Mutating an antibody Fv against a DUF2442 domain-containing protein

The starting design was an antibody Fv that sat across a strand and loop of its target, a DUF2442 domain-containing protein from Chromatiaceae, and reached the helices on either side. All structures here, and all verdicts on whether binding rose, fell or held, came from computation rather than measurement.

Target: MRIAEIIHLENHVLLVASEDGAMGLFDIKPYLTGEVFAALQDDDEFTAVHNGGSFIEWACSADLSADTIEAHLIPAPPEIVQQFARRRHHAARSTG

Starting design: VH: EVQLQQSGAELVKAGASVKLSCPASGLTSTYYYSHWVKQRPEQGLEWIGRINPENGKTKFDPKFQGKATITADTSSNTAYLQLSSLTSEDTAVYYCARSGYVFGLYWGQGTTLTVSS VL: DIQMTQSSSSFSVSLGDRVTITCKATEDIDIYLAWYQQKPGSAPRLLISGASTLQTGVPSRFSGSGSGKDYTLSITSLQTEDVATYYCQQNLRSPYTFGGGTKLEIK

In silico complex, binder last:
């Protein structure tokens, strides 16, 4: 999977959009007990996430591969899919 | 979906404390952080703080450190704001709000607090 | 901390006008901006999240745009029910600060 966009949501959840147009939720809470990821329990650290295309990385240097994310994606609720679709449509018009 | 029914208006003497409540109904879950916002008469909105219901951790605007305490009771789906050492500057409407996955706040109706000398 | 500035505290407007309300952040806040409408005596209402995502039930004459530090809320063909105070809020990093508000008034 190649990641087109990562949007941090509340409660340690990411909204993940692939370049193929698939969308899902990725919950990082299962990883927070690991030493590498423990800093992400602080919401301000969690929100400092960067999309690397084939991976994601936080400012604290924790990272996850896109393959790991894909393996644990769950379907996003329909209202979020609809809102995210509107955002992508509107942003395309705005940026050109 | 979530509905917030805040406690009724309060009239409290300066120097006292007050605890405001915000019970929620509808689809409430650990995914909905509880926020509190202050609005003094004819003034803007001031974010006070929020609580993560899963771990009880809070964040506050520094202006409210030592003034405000935020708690939650997950069994009753209720968030609380306690204000201490009340002064006339604490006279305001206090809103509770919830955020879901998508950023942005869904607001209660507000609780009017009047602090008398 | 991230500060939010709405440069105009009020606008006098006419029905049918296109109105643009601006909001400036002290840091790059990417998409983490919300717009709220507040009518007198009522709680604020979420209009737009993620800088540009129109909330369900909000009229299509409302739109949001911007990136980086500069954001706008636009209202096309202003209606009487749009007379309100509008606030931006950043939700990238705590404290999740609001702009000072922009009040619309009919001429």
């Amino acid at each position: 999977m190649r990641i087109a966009e990562i949007i941090h949501l509340e409660n340690h959840v990411l909204l993940v959009a692939s370049e193929d147009g698939a969308m899902g939720l990725f919950d990082i809470k299962p990883y927070l007990t690991g030493e590498v990821f423990a800093a992400l329990q602080d919401d301000d650290e969690f929100t400092a996430v960067h999309n690397g295309g084939s991976f994601i990385e936080w400012a604290c240097s924790a990272d996850l591969s896109a393959d790991t994310i894909e393996a644990h994606l769950i379907p996003a609720p329909p209202e979020i899919v609809q809102q995210f679709a509107r955002r992508r449509h509107h942003a395309a018009r705005s940026t050109g | 979906e979530v509905q917030l029914q805040q406690s009724g208006a309060e009239l409290v003497k300066a120097g006292a404390s007050v605890k405001l409540s915000c019970p929620a109904s509808g689809l409430t879950s650990t995914y909905y952080y509880s926020h509190w916002v202050k609005q003094r008469p004819e003034q803007g909105l001031e974010w006070i703080g929020r609580i993560n219901p899963e771990n009880g951790k809070t964040k506050f605007d520094p202006k409210f450190q030592g003034k405000a305490t935020i708690t939650a009771d997950t069994s009753s789906n209720t968030a609380y704001l306690q204000l201490s050492s009340l002064t006339s500057e604490d006279t305001a409407v206090y809103y509770c709000a919830r955020s879901g996955y998508v950023f942005g706040l869904y607001w209660g109706q507000g609780t009017t607090l009047t602090v008398s000398s | 901390d991230i500060q939010m500035t709405q440069s105009s505290s009020s606008f006098s407007v006419s029905l049918g006008d296109r109105v643009t309300i601006t909001c400036k952040a002290t840091e790059d806040i990417d998409i983490y901006l919300a717009w709220y409408q507040q009518k007198p005596g009522s709680a604020p209402r979420l209009l737009i999240s993620g800088a540009s995502t129109l909330q369900t039930g909000v009229p299509s004459r409302f739109s949001g745009s911007g990136s980086g530090k500069d954001y706008t809320l636009s209202i096309t063909s202003l209606q009487t029910e749009d007379v309100a105070t509008y606030y931006c809020q950043q939700n990238l990093r705590s404290p999740y600060t609001f702009g000072g508000g922009t009040k619309l008034e009919i001429k």

Numbering runs sequentially along each chain. VH Tyr33 lay against target Glu10, Asn11 and Asp43, and VH Phe103 against target His8 and Leu9. VH Arg50 and Lys59 formed salt bridges with the target's acidic run, Asp42 to Asp44, while VL Thr53 met Gln83 on a target helix. Each mutant was compared with the best design so far, the reference.

1. The first mutant changed VH Glu54 to Leu and VL Ser94 to Tyr. Glu54 had hydrogen-bonded to target Asn11 and packed against Lys29, and Ser94 had hydrogen-bonded to target Asp44. Computed binding went down sharply. No reliable pose emerged, so new contacts could not be read. Replacing two polar partners with greasier side chains may have been the cause.

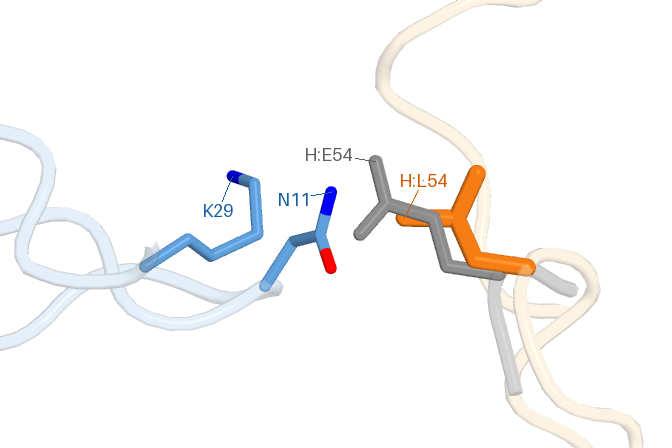
VH Glu54 to Leu, laid onto the earlier pose near target Asn11 and Lys29, with the old side chain gray, the new one orange and target residues blue. Each close-up shows one of several predicted models, with close polar atoms joined by dashes; the text goes by what most predictions agree on, which may be fewer bonds.

2. Next, VH Glu54 went to Asn and VH Phe103, which rested on target His8 and Leu9, to Trp. This mutant ranked far lower, again without a trustworthy pose. The shorter Asn may have missed target Asn11, or Trp may have crowded the strand.

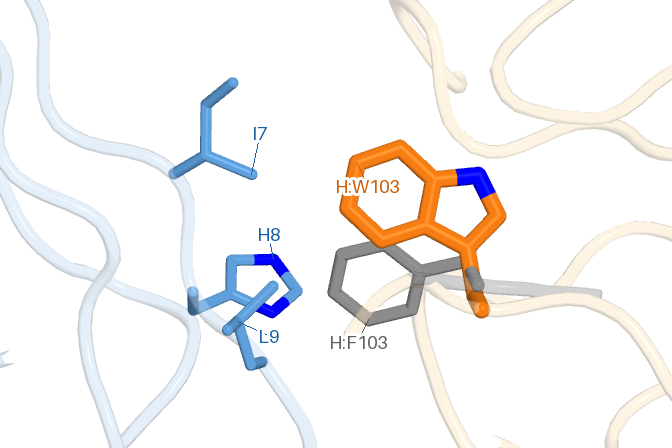
VH Phe103 to Trp, with target Ile7, His8 and Leu9.

3. VH Asn55, which had no lasting contact with the target, was changed to Asp. The calculation favored this mutant, and it became the reference. Asp55 made no lasting contact either, so the contacts did not explain the gain.

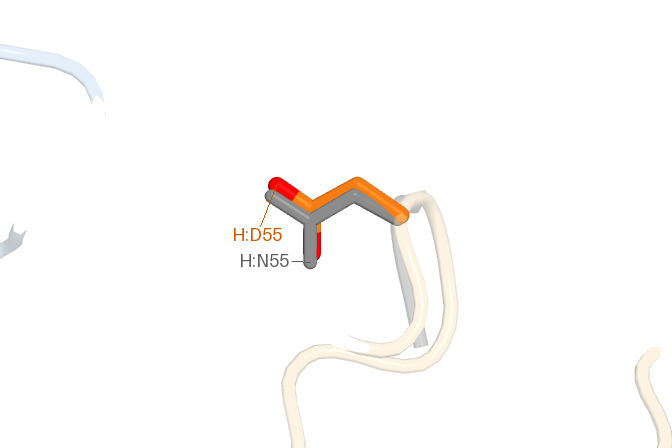
VH Asn55 to Asp, with no target residue near enough to draw.

4. This mutant combined VH Phe103 to Tyr with VL Thr53 to Val. Phe103 had packed against target Ile7, His8 and Leu9, and Thr53 against target Gln83. The pair came out ahead in the prediction and was kept. Tyr103 hydrogen-bonded to the target backbone at His8 and Leu9 and to the His8 side chain, while Val53 touched both Gln83 and Arg87. The added hydroxyl plausibly satisfied polar groups on the strand, and Val may have suited the helix residues' aliphatic stems, though neither mutation was tested alone.

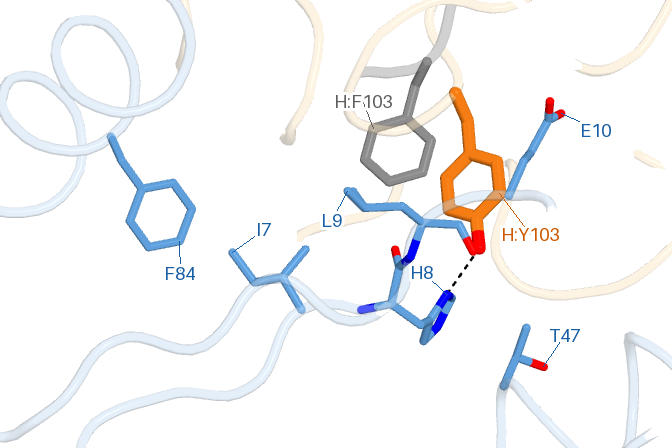
VH Phe103 to Tyr, with target Ile7, His8, Leu9, Glu10, Thr47 and Phe84.

5. VL Asn91, with no steady partner on the target, became Lys. Computed binding stayed about level, and the reference stood. Lys91 formed a salt bridge with target Glu10, but VH Val102 lost touch with target Ile7. The cost of stripping water from the charges may have offset the bridge.

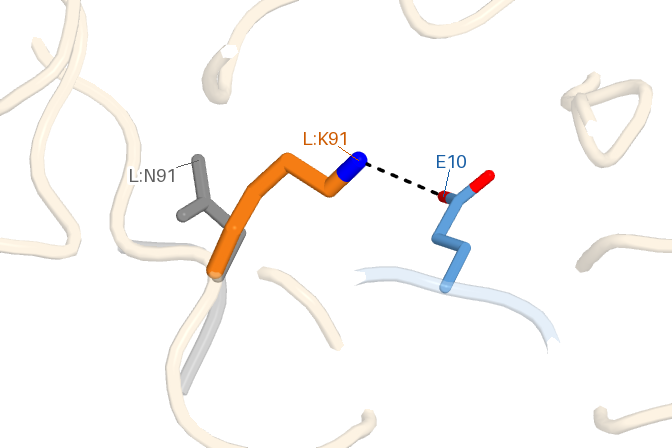
VL Asn91 to Lys, with target Glu10.

6. Here VH Tyr103, bonded to target His8 and Leu9, returned to Phe, and VL Val53, on target Gln83 and Arg87, became Asn. The mutant ranked lower. Phe103 kept the packing but none of the hydrogen bonds, and Asn53 only grazed the helix. This fitted the reading of mutant 4, again without separating the positions.

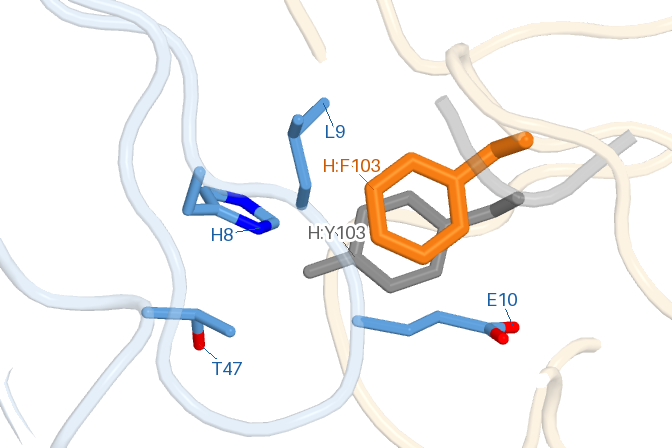
VH Tyr103 to Phe, with target His8, Leu9, Glu10 and Thr47.

7. VH Tyr33 was changed to His. The tyrosine had packed against target Glu10, Asn11 and Asp43 and hydrogen-bonded with all three. The result was expected to be a weaker binder. His33 kept only the packing on Glu10, and the nearby bonds from VH His35 to Glu10 and VH Glu54 to Asn11 disappeared. The smaller ring apparently could not span the site.

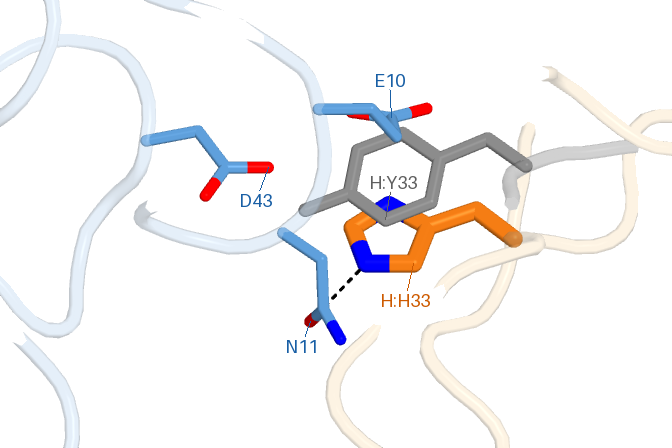
VH Tyr33 to His, with target Glu10, Asn11 and Asp43.

8. VH Arg50, salt-bridged to target Asp43, went to Lys, and VH Lys57, which brushed target Gln41, went to Ser. The calculation disfavored the pair. Lys50 preserved the bridge, Ser57 made no steady contact, and VH His35 lost its bond to target Glu10. Arginine's broader head may have organized this region better, though Ser57 could also have contributed.

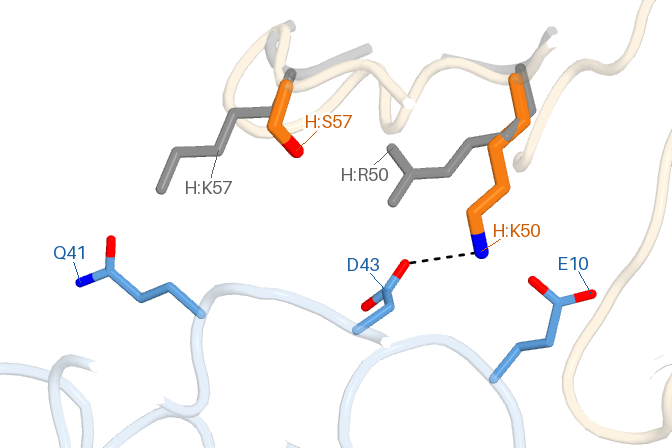
VH Arg50 to Lys and VH Lys57 to Ser, with target Glu10, Gln41 and Asp43.

9. The mutations were VH Tyr32 to Phe and VL Leu92 to His. Tyr32 had rested on target Asn11, and Leu92 had bonded to target Thr47 through its backbone. Computed binding went up, making this the reference. Phe32 touched Glu10 as well as Asn11. His92 kept the backbone bond and gained one to target His8, as VL Tyr32 lost one to that residue. Either the broader packing or the new polar partner could have helped.

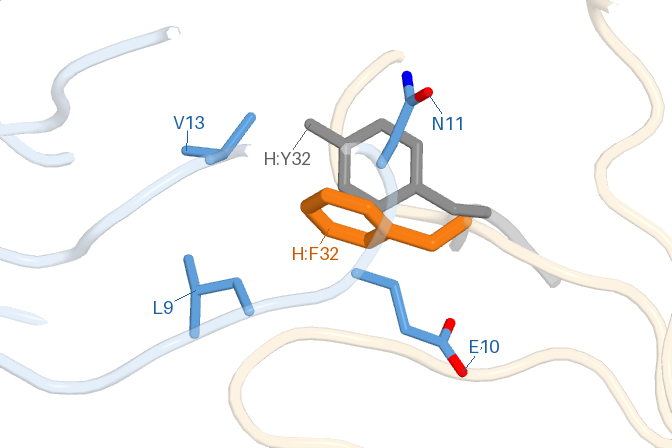
VH Tyr32 to Phe, with target Leu9, Glu10, Asn11 and Val13.

10. VL Leu54, which skimmed target Gln83, became Pro, and VL Tyr96, which had no steady contact, became Arg. This mutant ranked higher and was carried forward. Pro54 packed against target Arg86, neighboring VL Ser52 gained contact with Arg87, and Arg96 formed a salt bridge with Glu10. VH Tyr33 lost its bond to target Asp43. Closer seating on the helix, the charge pairing, or both may have outweighed that loss.

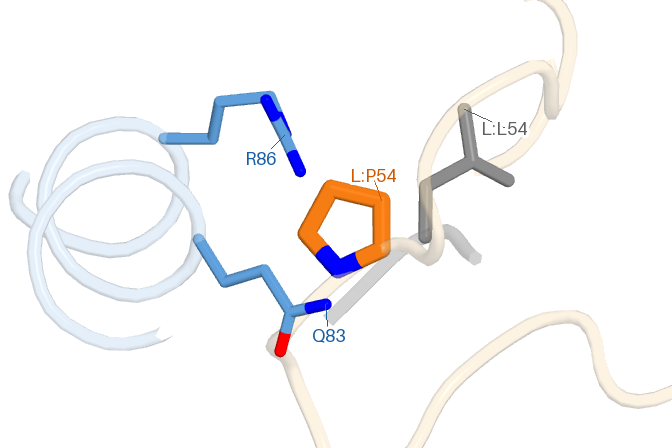
VL Leu54 to Pro, with target Gln83 and Arg86.

11. This mutant carried VH Ser99 to Arg and VL Ser94 to Lys. Ser99 had hydrogen-bonded to target Glu10, and the Ser94 backbone to target Asp44. It came out far behind in the prediction. The pose shifted: Arg99 merely packed against Glu10, and although Lys94 bridged to target Asp43, VH Lys59 lost its bridges to Asp42 and Asp44. The charges were complementary, but one or both side chains were probably too long.

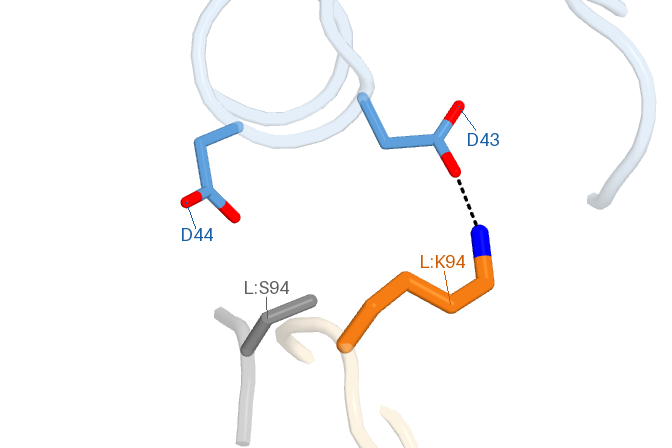
VL Ser94 to Lys, with target Asp43 and Asp44.

12. VH Lys57, at the fringe of target Gln41, went to Leu, and VL Arg96, bridged to target Glu10, went to Lys. The ranking barely moved, and the reference was retained. Neither new residue held a steady contact, which suggested that the Arg96 bridge was dispensable.

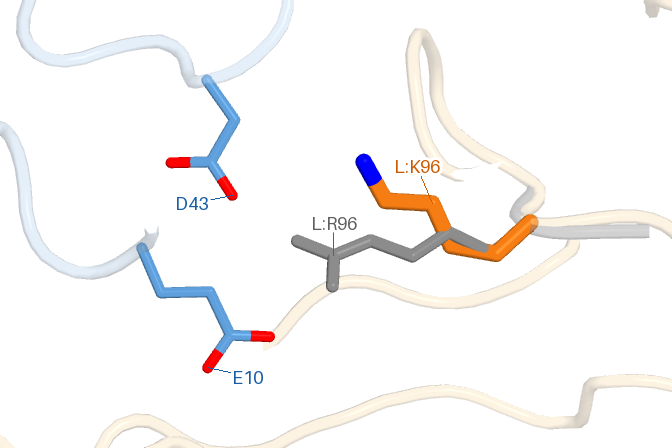
VL Arg96 to Lys, with target Glu10 and Asp43.

13. VH Tyr33 to His was tried on the newer reference, where the tyrosine engaged target Glu10 and Asn11. Computed binding went down. His33 packed on Glu10 and bonded to Asn11, but VH His35 and Glu54 again lost their hydrogen bonds. With the Asp43 bond already absent, tyrosine's value seemed to lie in supporting this network.

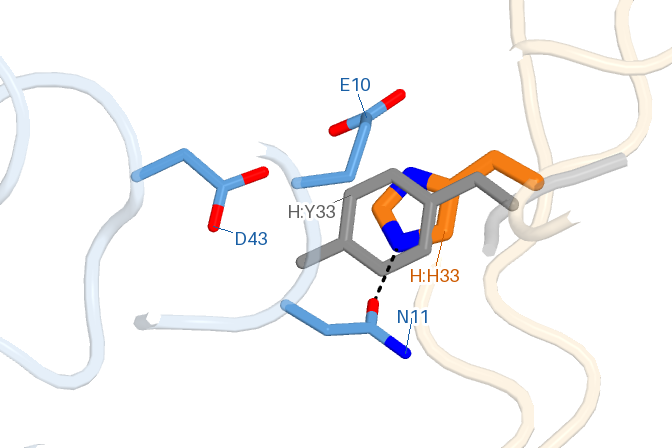
VH Tyr33 to His, with target Glu10, Asn11 and Asp43.

14. VL Asp30, salt-bridged to target Arg93, became Gly, and VL Ser94, whose backbone bonded to target Asp44, became Phe. The mutant was expected to bind more weakly. Gly30 had no steady contact, Phe94 lay against target Asp43, and VH Lys59 lost its bridge to Asp44. Both the missing charge pairs and a nonpolar ring beside an acid were plausible causes.

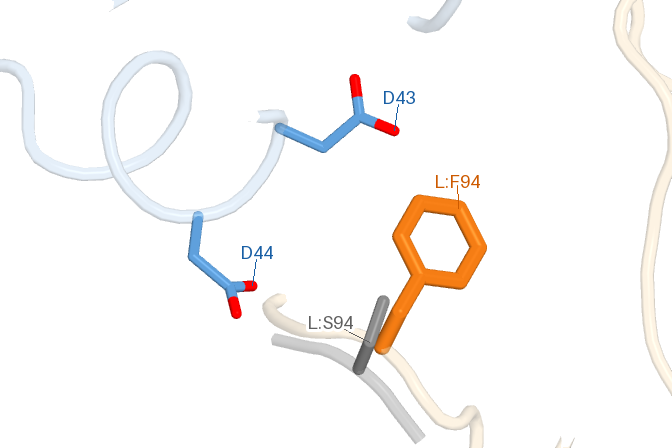
VL Ser94 to Phe, with target Asp43 and Asp44.

15. VH Tyr33 to His was paired with VH His35 to Lys. Tyr33 had engaged target Glu10 and Asn11, and His35 had hydrogen-bonded to Glu10. The calculation disfavored the combination. Lys35 formed a salt bridge with Glu10, but His33 lost Asn11. The bridge apparently could not make up for the missing tyrosine.

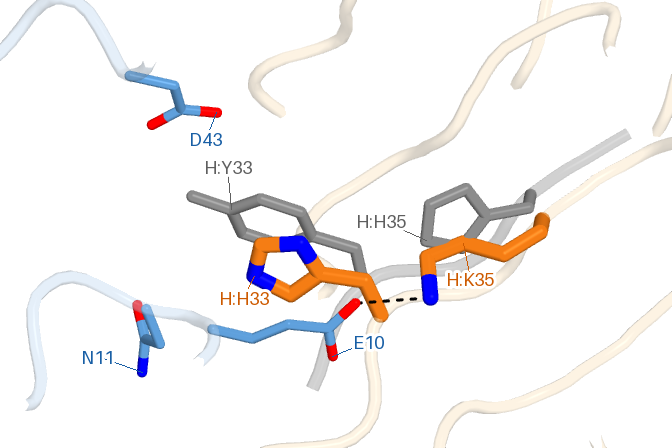
VH Tyr33 to His and VH His35 to Lys, with target Glu10, Asn11 and Asp43.

The best design was mutant 10, which ranked far higher than the start and had a confidently predicted interface. It carried VH Phe32, Asp55 and Tyr103, and VL Val53, Pro54, His92 and Arg96.

Final design: VH: EVQLQQSGAELVKAGASVKLSCPASGLTSTYFYSHWVKQRPEQGLEWIGRINPEDGKTKFDPKFQGKATITADTSSNTAYLQLSSLTSEDTAVYYCARSGYVYGLYWGQGTTLTVSS VL: DIQMTQSSSSFSVSLGDRVTITCKATEDIDIYLAWYQQKPGSAPRLLISGASVPQTGVPSRFSGSGSGKDYTLSITSLQTEDVATYYCQQNHRSPRTFGGGTKLEIK

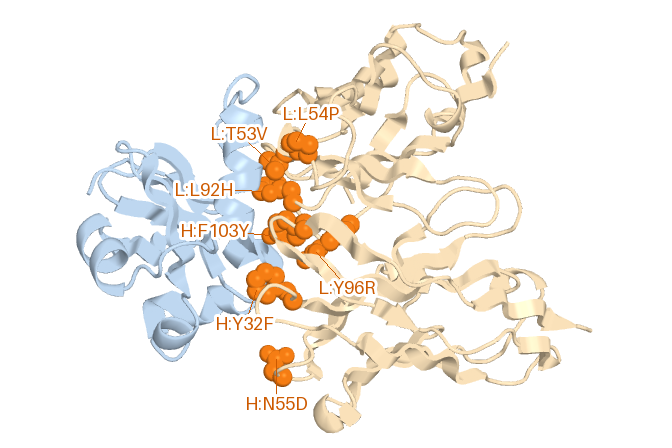
The final complex, with the target pale blue, the binder pale orange and side chains that differ from the start as orange spheres.

For this target, the predictions favored a hydrogen-bonded network around His8 to Asn11, with tyrosines at VH 33 and 103, supported by VH His35, Glu54 and a small polar Ser99. They favored keeping VH Arg50 and Lys59 against the target's Asp42 to Asp44, and VL Asp30 against its Arg93. Compact nonpolar side chains at VL 53 and 54 suited the target helix from Gln83 to Arg87, and Asp was preferred to Asn at VH 55. Most of these preferences came from paired mutations and remained inferences.

The clearest thing to avoid was His at VH 33. Mutants that replaced VH Glu54 or put a large residue at VH 99 or VL 94 also fell behind in the prediction, and an extra salt bridge to target Glu10 did not by itself raise computed binding.